# Minibinder design against a bacterial lipocalin-like domain-containing protein

Target sequence: MNFKNAIIGLVTFLFISCENSNNNPLVGAWELEGSSWNGEKMELLEPRMVKVFTDKYVIFNYYESNLVENDTLLAAAYGEYTFINGTLNEVIKNHTRSENIGNEYSIDVEMDSDGKKYTQTVKFNDEFTLVETWKRIE

Starting binder: QKPSKSFRAQIEKLAAKAEKKIDPDSTKKEIREAMKEVIKEMLGDDNVDKASGGFGYFMNRMIRMMYDVIYNQ

Predicted structure:
């Protein structure tokens, strides 16, 4: 056990908890604005996905198709998050799909300089890259 | 990045694979699960459910497009 690293990690977490209410650039509401797959821009589905970040929680919803064109199912979730040095960490606390509860995500996020847009990037098997751009609506 | 087809071409390949797993009497749930299975095979099973909290939105888009390829050509 590396006791020194555990202590450093704990102290860092406490400082982040104390400071995130004043300078957290993700706080607010965001709408999905764009998406690309391996560099190819993709058409977005309507209604678009929305995410809300509070000081401690990320809340989001999206629609799933039940494979009939006139039926959709709402997927909704919330989790706890931190945003540290460009890394968004999410832990899902509740989700309409119970198999997703407890999932942990670590997501690279780049904020635009004016705080009105951000880009997130997810890679799969080092072969595929999903990039999403998000626009602040609140 | 591999010399790639368009996103639509990848969807068509996935749809063809999923169609082989679908019977004429498959339920909507079974069709959706077959499509998810083929997507997970492409992306790596361990990676898909851990990619991001919003990945379900992208997965749903792929499934809808695959369905349209099979049934609404």

All structures and binding effects described here come from computation, not experiment.

Round 1. The swaps are Q1A/N60K. Binder Gln1 has no lasting contact, while Asn60, in helix 4, rests against target Glu64 and Ser65 and hydrogen-bonds to the Ser65 backbone. Predicted binding is weaker, and both swaps are dropped. Lys60 loses that bond and brings its positive charge near target Arg97, a likely source of repulsion.

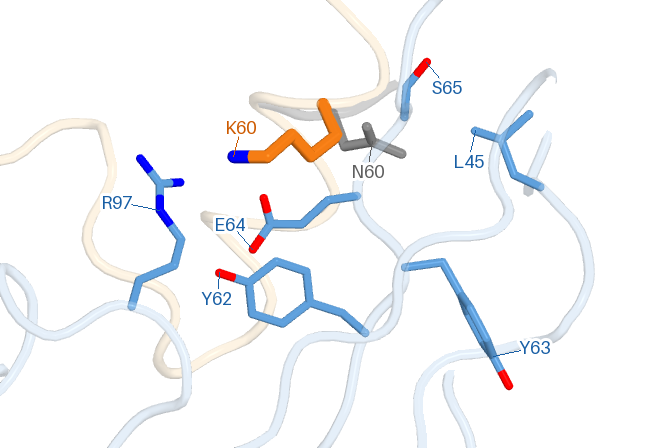
N60K near target Glu64, Ser65 and Arg97, with the old side chain gray, the new one orange and target residues blue. The close-ups each come from a single predicted structure, whose polar contacts are dashed; only those that persist from model to model count as bonds in the text.

Round 2. Q1H/A51R changes the same terminal residue and helix 3's Ala51, which lies against target Phe124. The pair is predicted to be harmless but no help, so the parent sequence stays. Arg51 still meets Phe124, and new hydrogen bonds to target Glu40 may offset those lost elsewhere.

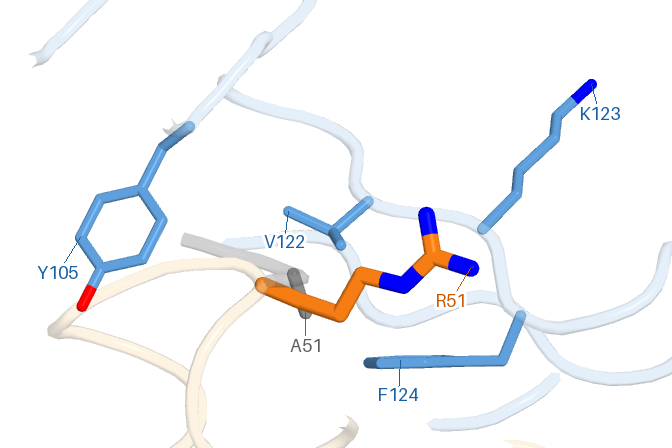
A51R near target Val122 and Phe124.

Round 3. In L43W/N72Y, binder Leu43 of helix 2 sits among target Trp37, Phe124 and Phe128, while Asn72 makes no stable contact. The variant ranks lower and is set aside. Trp43 keeps all three partners and bonds to target Asn125 through its backbone, but three hydrogen bonds vanish elsewhere. Its bulk may shift the binder.

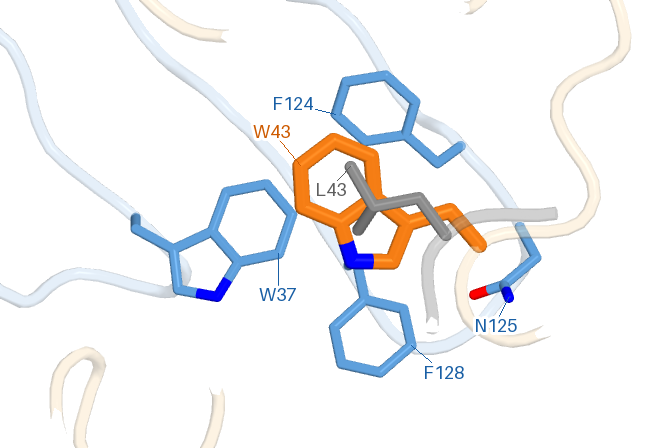
L43W among target Trp37, Phe124 and Phe128.

Round 4. Q10F/S52G replaces helix 1's Gln10, which hydrogen-bonds to target Trp37, and the loop residue Ser52, which leans on target Ile107. Computed binding goes up, and this becomes the parent sequence. Phe10 lies against target Trp37 and Phe128, plausibly a good match for that aromatic patch. Gly52 makes little contact but may let its neighbors settle, as binder Ala51 gains a backbone bond to target Gln120. Either swap could be responsible.

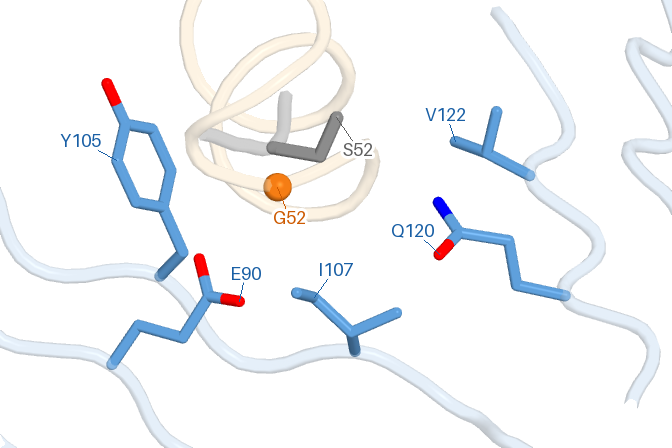
S52G near target Glu90, Tyr105 and Ile107.

Round 5. S6Q/F10Y alters binder Ser6, a loop residue hydrogen-bonded to target Glu40, and Phe10 on the aromatic patch. This is predicted to diminish binding and is not kept. Gln6 bonds to target Asn38 and Glu40, and Tyr10 retains both aromatic partners. Binder Phe55 leaves target Leu130, but the local contacts offer no clear explanation.

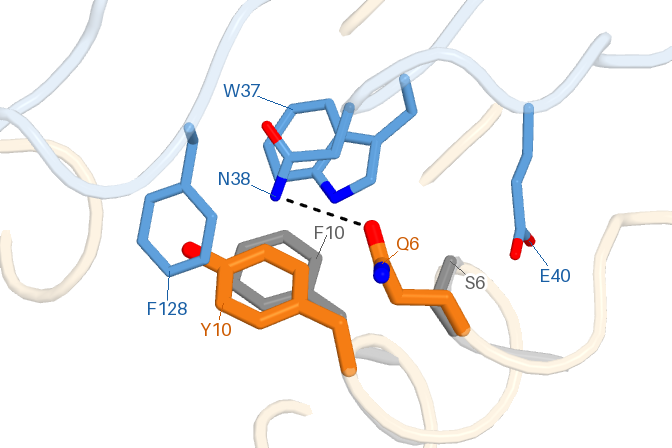
S6Q/F10Y with target Trp37, Asn38, Glu40 and Phe128.

Round 6. The swaps are K28V/Y57L. Helix 2's Lys28 touches target Val68, and helix 4's Tyr57 contacts target Leu32, Leu45, Met49 and Tyr62, also hydrogen-bonding to the Leu45 backbone. Computed binding is about level, and the parent sequence remains. Leu57 holds only Met49 and Tyr62. New contacts from binder Val28 and Arg64 to target Leu67 may compensate.

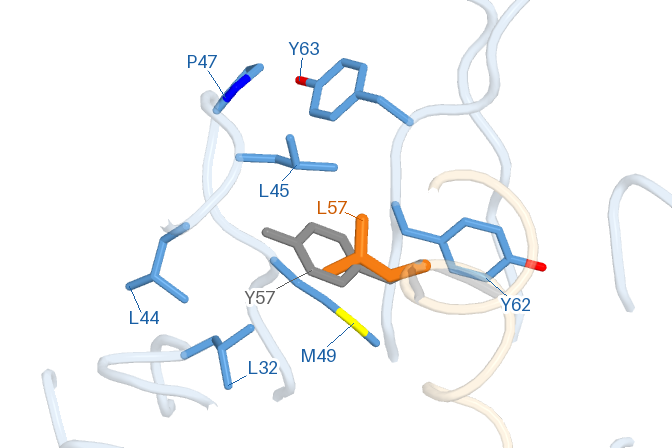
Y57L near target Leu32, Leu45, Met49 and Tyr62.

Round 7. K28F/G52M changes binder Lys28, on target Val68, and Gly52, which skims target Glu90, Tyr105 and Ile107. The pair is predicted to be harmful and is discarded. Phe28 keeps Val68, but Met52 finds little to hold, and binder residues 51 and 53 lose backbone bonds to target Gln120 and Glu90. A long side chain may displace this turn.

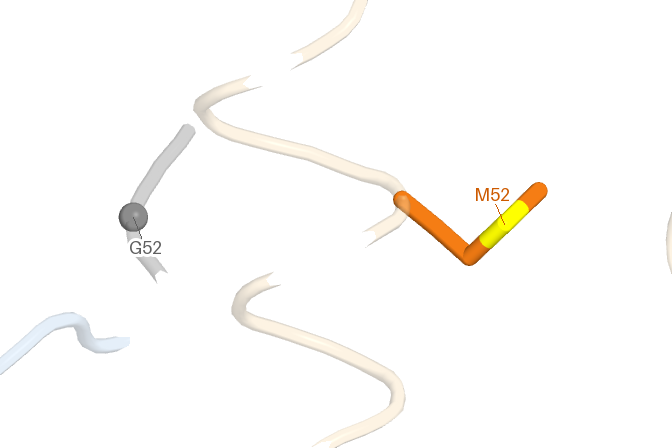
G52M, with the old binder laid onto the new pose and no target residue close enough to draw.

Round 8. S6R/Y57L removes binder Ser6's bond to target Glu40 and the Tyr57 ring from beside target Leu32, Leu45, Met49 and Tyr62. Computed binding goes down, so the parent sequence stands. Arg6 only brushes target Asn38, and Leu57 retains just Tyr62. Since Y57L was tolerated alongside K28V, its cost may depend on its partner, or Ser6 may matter more.

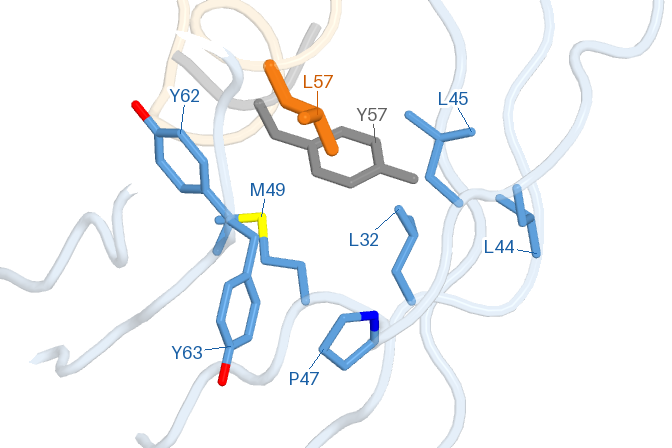
Y57L beside target Leu45, Met49 and Tyr62.

Round 9. G52R/F58L changes the lightly contacting binder Gly52 and helix 4's Phe58, which rests on target Met42 and Leu130. Predicted binding is weaker, and neither swap is retained. Arg52 reaches target Tyr105 and Leu58 adds target Trp37, yet salt bridges to target Glu64 and Glu99 disappear. Crowding at the turn may again move the binder.

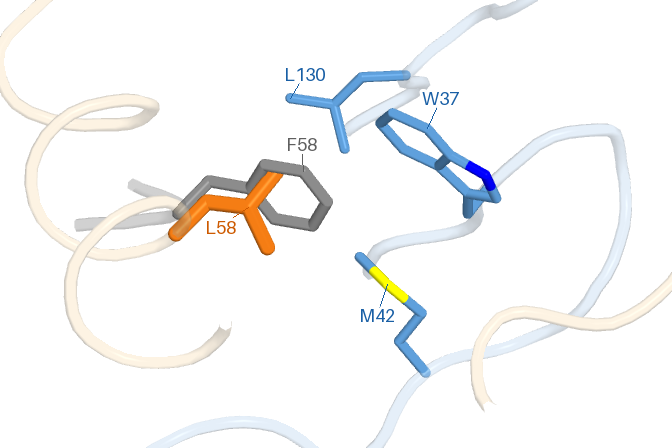
F58L with target Trp37, Met42 and Leu130.

Round 10. In L43M/F58L, binder Leu43 starts against target Phe124 with a backbone bond to Asn125, and Phe58 against target Met42 and Leu130. The result ranks lower and is dropped. Met43 gains target Trp37 but loses the bond, while Leu58 only grazes Trp37 and Leu130. Leucine may fill this space less well than an aromatic ring.

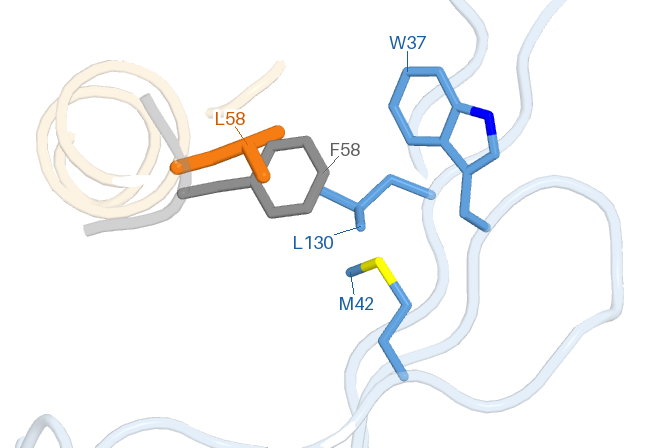
F58L near target Trp37 and Leu130.

Round 11. D49K/N60E replaces helix 3's Asp49, in faint contact with target Glu104, Tyr105 and Ser106, and binder Asn60, now resting only on target Glu64. The pair is predicted to boost binding and joins the parent sequence. Lys49 forms a backbone-to-backbone bond with Ser106, and its charge may suit nearby Glu104. Glu60 adds target Tyr62 and restores the bond to the Ser65 backbone, which Lys60 lacked. These gains may outweigh its like charge beside Glu64, though neither swap is tested alone.

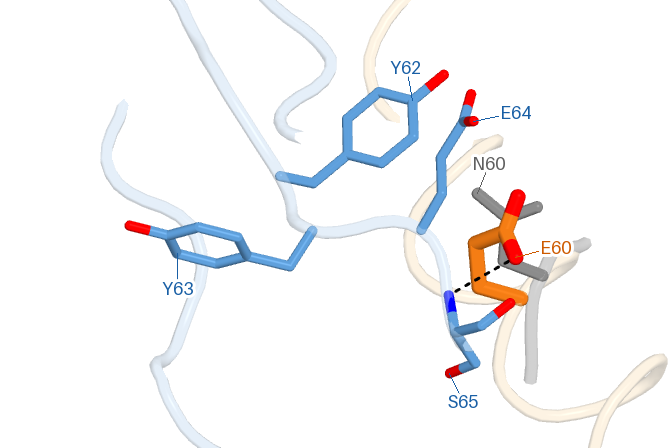
N60E with target Tyr62, Glu64 and Ser65.

Round 12. K28P/G56F changes binder Lys28, now on target Val68 and salt-bridged to Glu69, and helix 4's Gly56, which skims target Tyr62. Computed binding goes down, and both are dropped. Pro28 loses the salt bridge. Phe56 meets target Phe60, Tyr62, Asn100 and Tyr105, but binder Gly53, Phe55 and Tyr57 each lose a contact, as though the ring props the helix away.

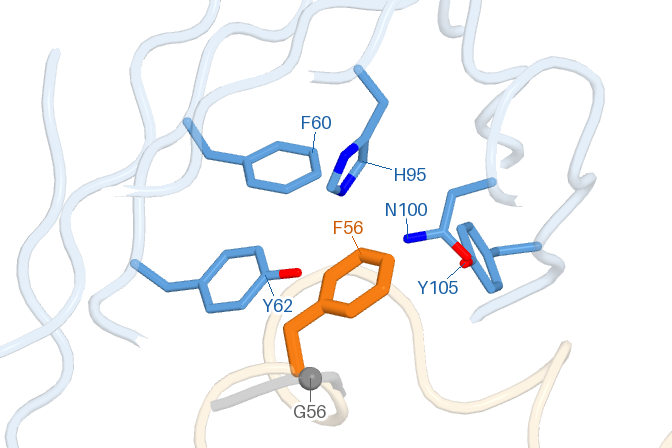
G56F among target Phe60, Tyr62, Asn100 and Tyr105.

Round 13. G56F/R64K pairs the swap at binder Gly56, beside target Tyr62, with one at helix 4's Arg64, which lightly touches target Ser65, Asn66 and Leu67. The variant ranks far lower and is not kept. Lys64 only brushes Ser65. Phe56 makes its previous contacts plus target His95, but binder Phe55 again leaves target Leu130, consistent with crowding.

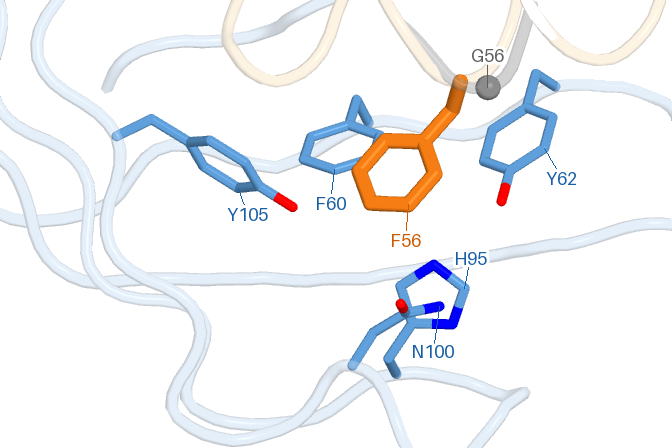
G56F near target Phe60, Tyr62, His95 and Tyr105.

Round 14. L43M/K50R alters binder Leu43, at target Phe124 and Asn125, and helix 3's Lys50, loosely near target Ser106, Ile107 and Val122. Predicted binding is much weaker, leaving the parent sequence unchanged. Arg50 remains peripheral, Met43 again loses the Asn125 bond, and the binder's hold on target Val122, Leu130 and Tyr62 loosens. Leucine may seat this region better, although the size of the drop is hard to explain.

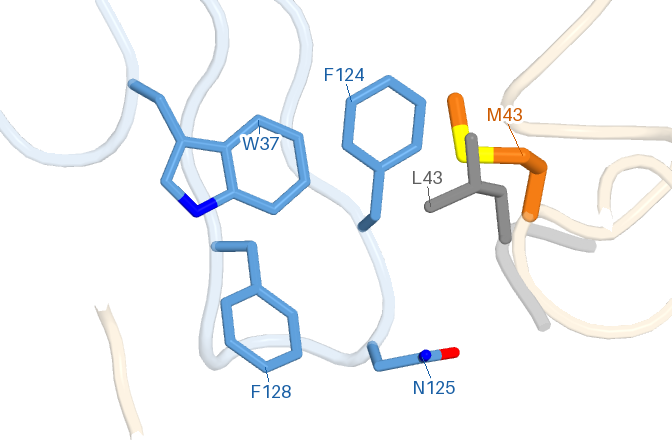
L43M near target Phe124 and Asn125.

Round 15. K36L/V48M replaces helix 2's Lys36, salt-bridged to target Glu99, and helix 3's Val48, which only just reaches target Tyr105 and Phe124. The pair is predicted to be helpful and is carried forward. Leu36 has no lasting contact, while Met48 settles on Phe124. The added nonpolar contact is the likelier cause, though the swaps are not separated.

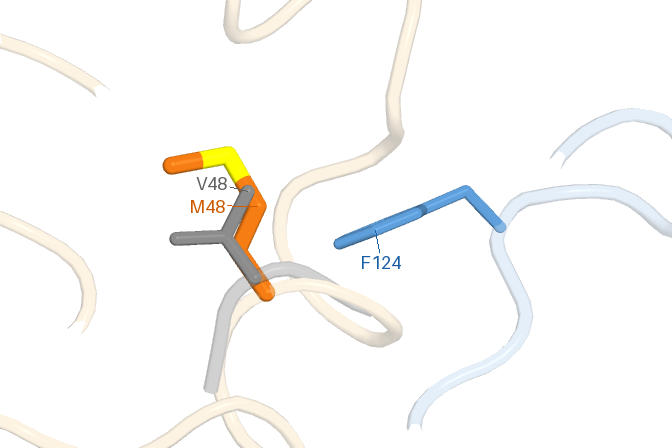
V48M beside target Phe124.

Round 16. K29E/G56F changes helix 2's Lys29, which has no stable target partner, and binder Gly56, near target Tyr62. Computed binding goes down sharply, and the pair is discarded. Glu29 also finds no partner, and Phe56 rests only on target Asn100. Binder Met48 leaves target Phe124, and Phe58 leaves target Leu32 and Ser35. All three G56F variants rank lower, suggesting too little room for a ring.

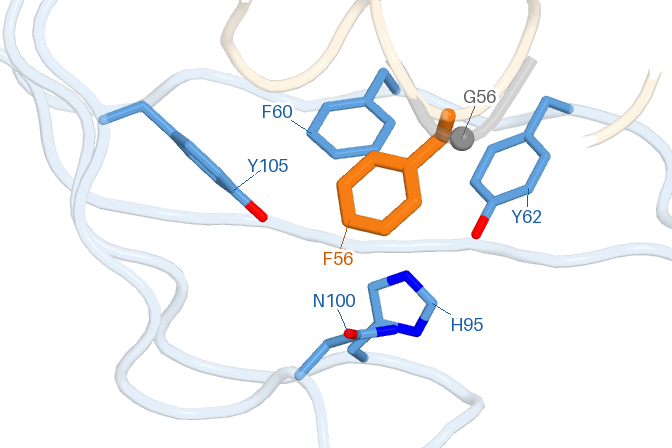
G56F near target Tyr62 and Asn100.

Round 17. In D46E/R64K, helix 3's Asp46 has no lasting contact and binder Arg64 grazes target Ser65. The swaps are predicted to be harmless, without gain, and are not adopted. Both keep their charge and leave the contacts as they were, which points to G56F as the main cost in round 13.

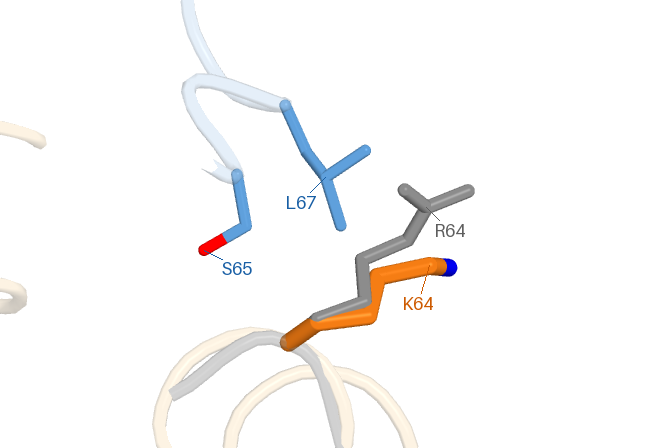
R64K near target Ser65 and Leu67.

The best design carries Q10F/K36L/V48M/D49K/S52G/N60E. It ranks far higher than the start, and its interface is predicted with confidence.

Final binder: QKPSKSFRAFIEKLAAKAEKKIDPDSTKKEIREAMLEVIKEMLGDDNMKKAGGGFGYFMERMIRMMYDVIYNQ

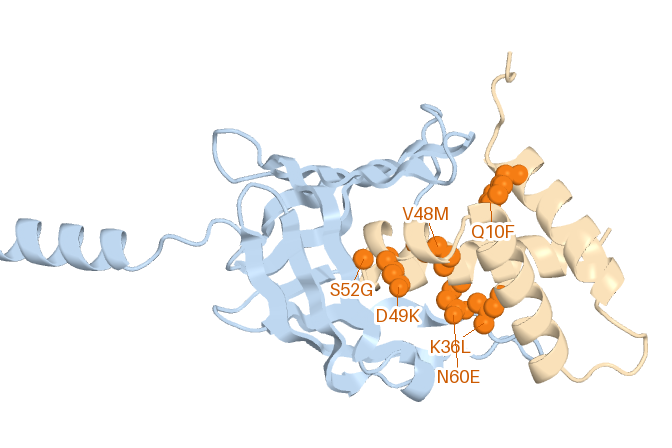
The final complex, with the target pale blue, the binder pale orange and side chains that differ from the start as orange spheres.

The predictions favor a binder that covers the target's aromatic and nonpolar surface. Binder Phe7, Phe10 and Met62 cover target Trp37, while Leu43, Met48 and Phe55 gather on target Phe124. Aromatic rings at binder 57 and 58 span target Leu32, Met49, Tyr62 and Leu130, although leucine at 57 is tolerated in one pairing. Binder Ile31, Ile63 and Tyr67 rest on target Leu67. Hydrogen bonds from the binder backbone at 43, 49, 51 and 53 reach target Asn125, Ser106, Gln120 and Glu90.

The modelled preferences are for glycine at binder 52 and 56, leucine at 43, serine at 6, lysine at 49 and glutamate at 60. They weigh against large side chains at 52 or 56, methionine or tryptophan at 43, leucine at 58, and lysine at 60 near target Arg97. Because every round changes two residues, each preference is an inference, and the case against phenylalanine at 56 has the most support.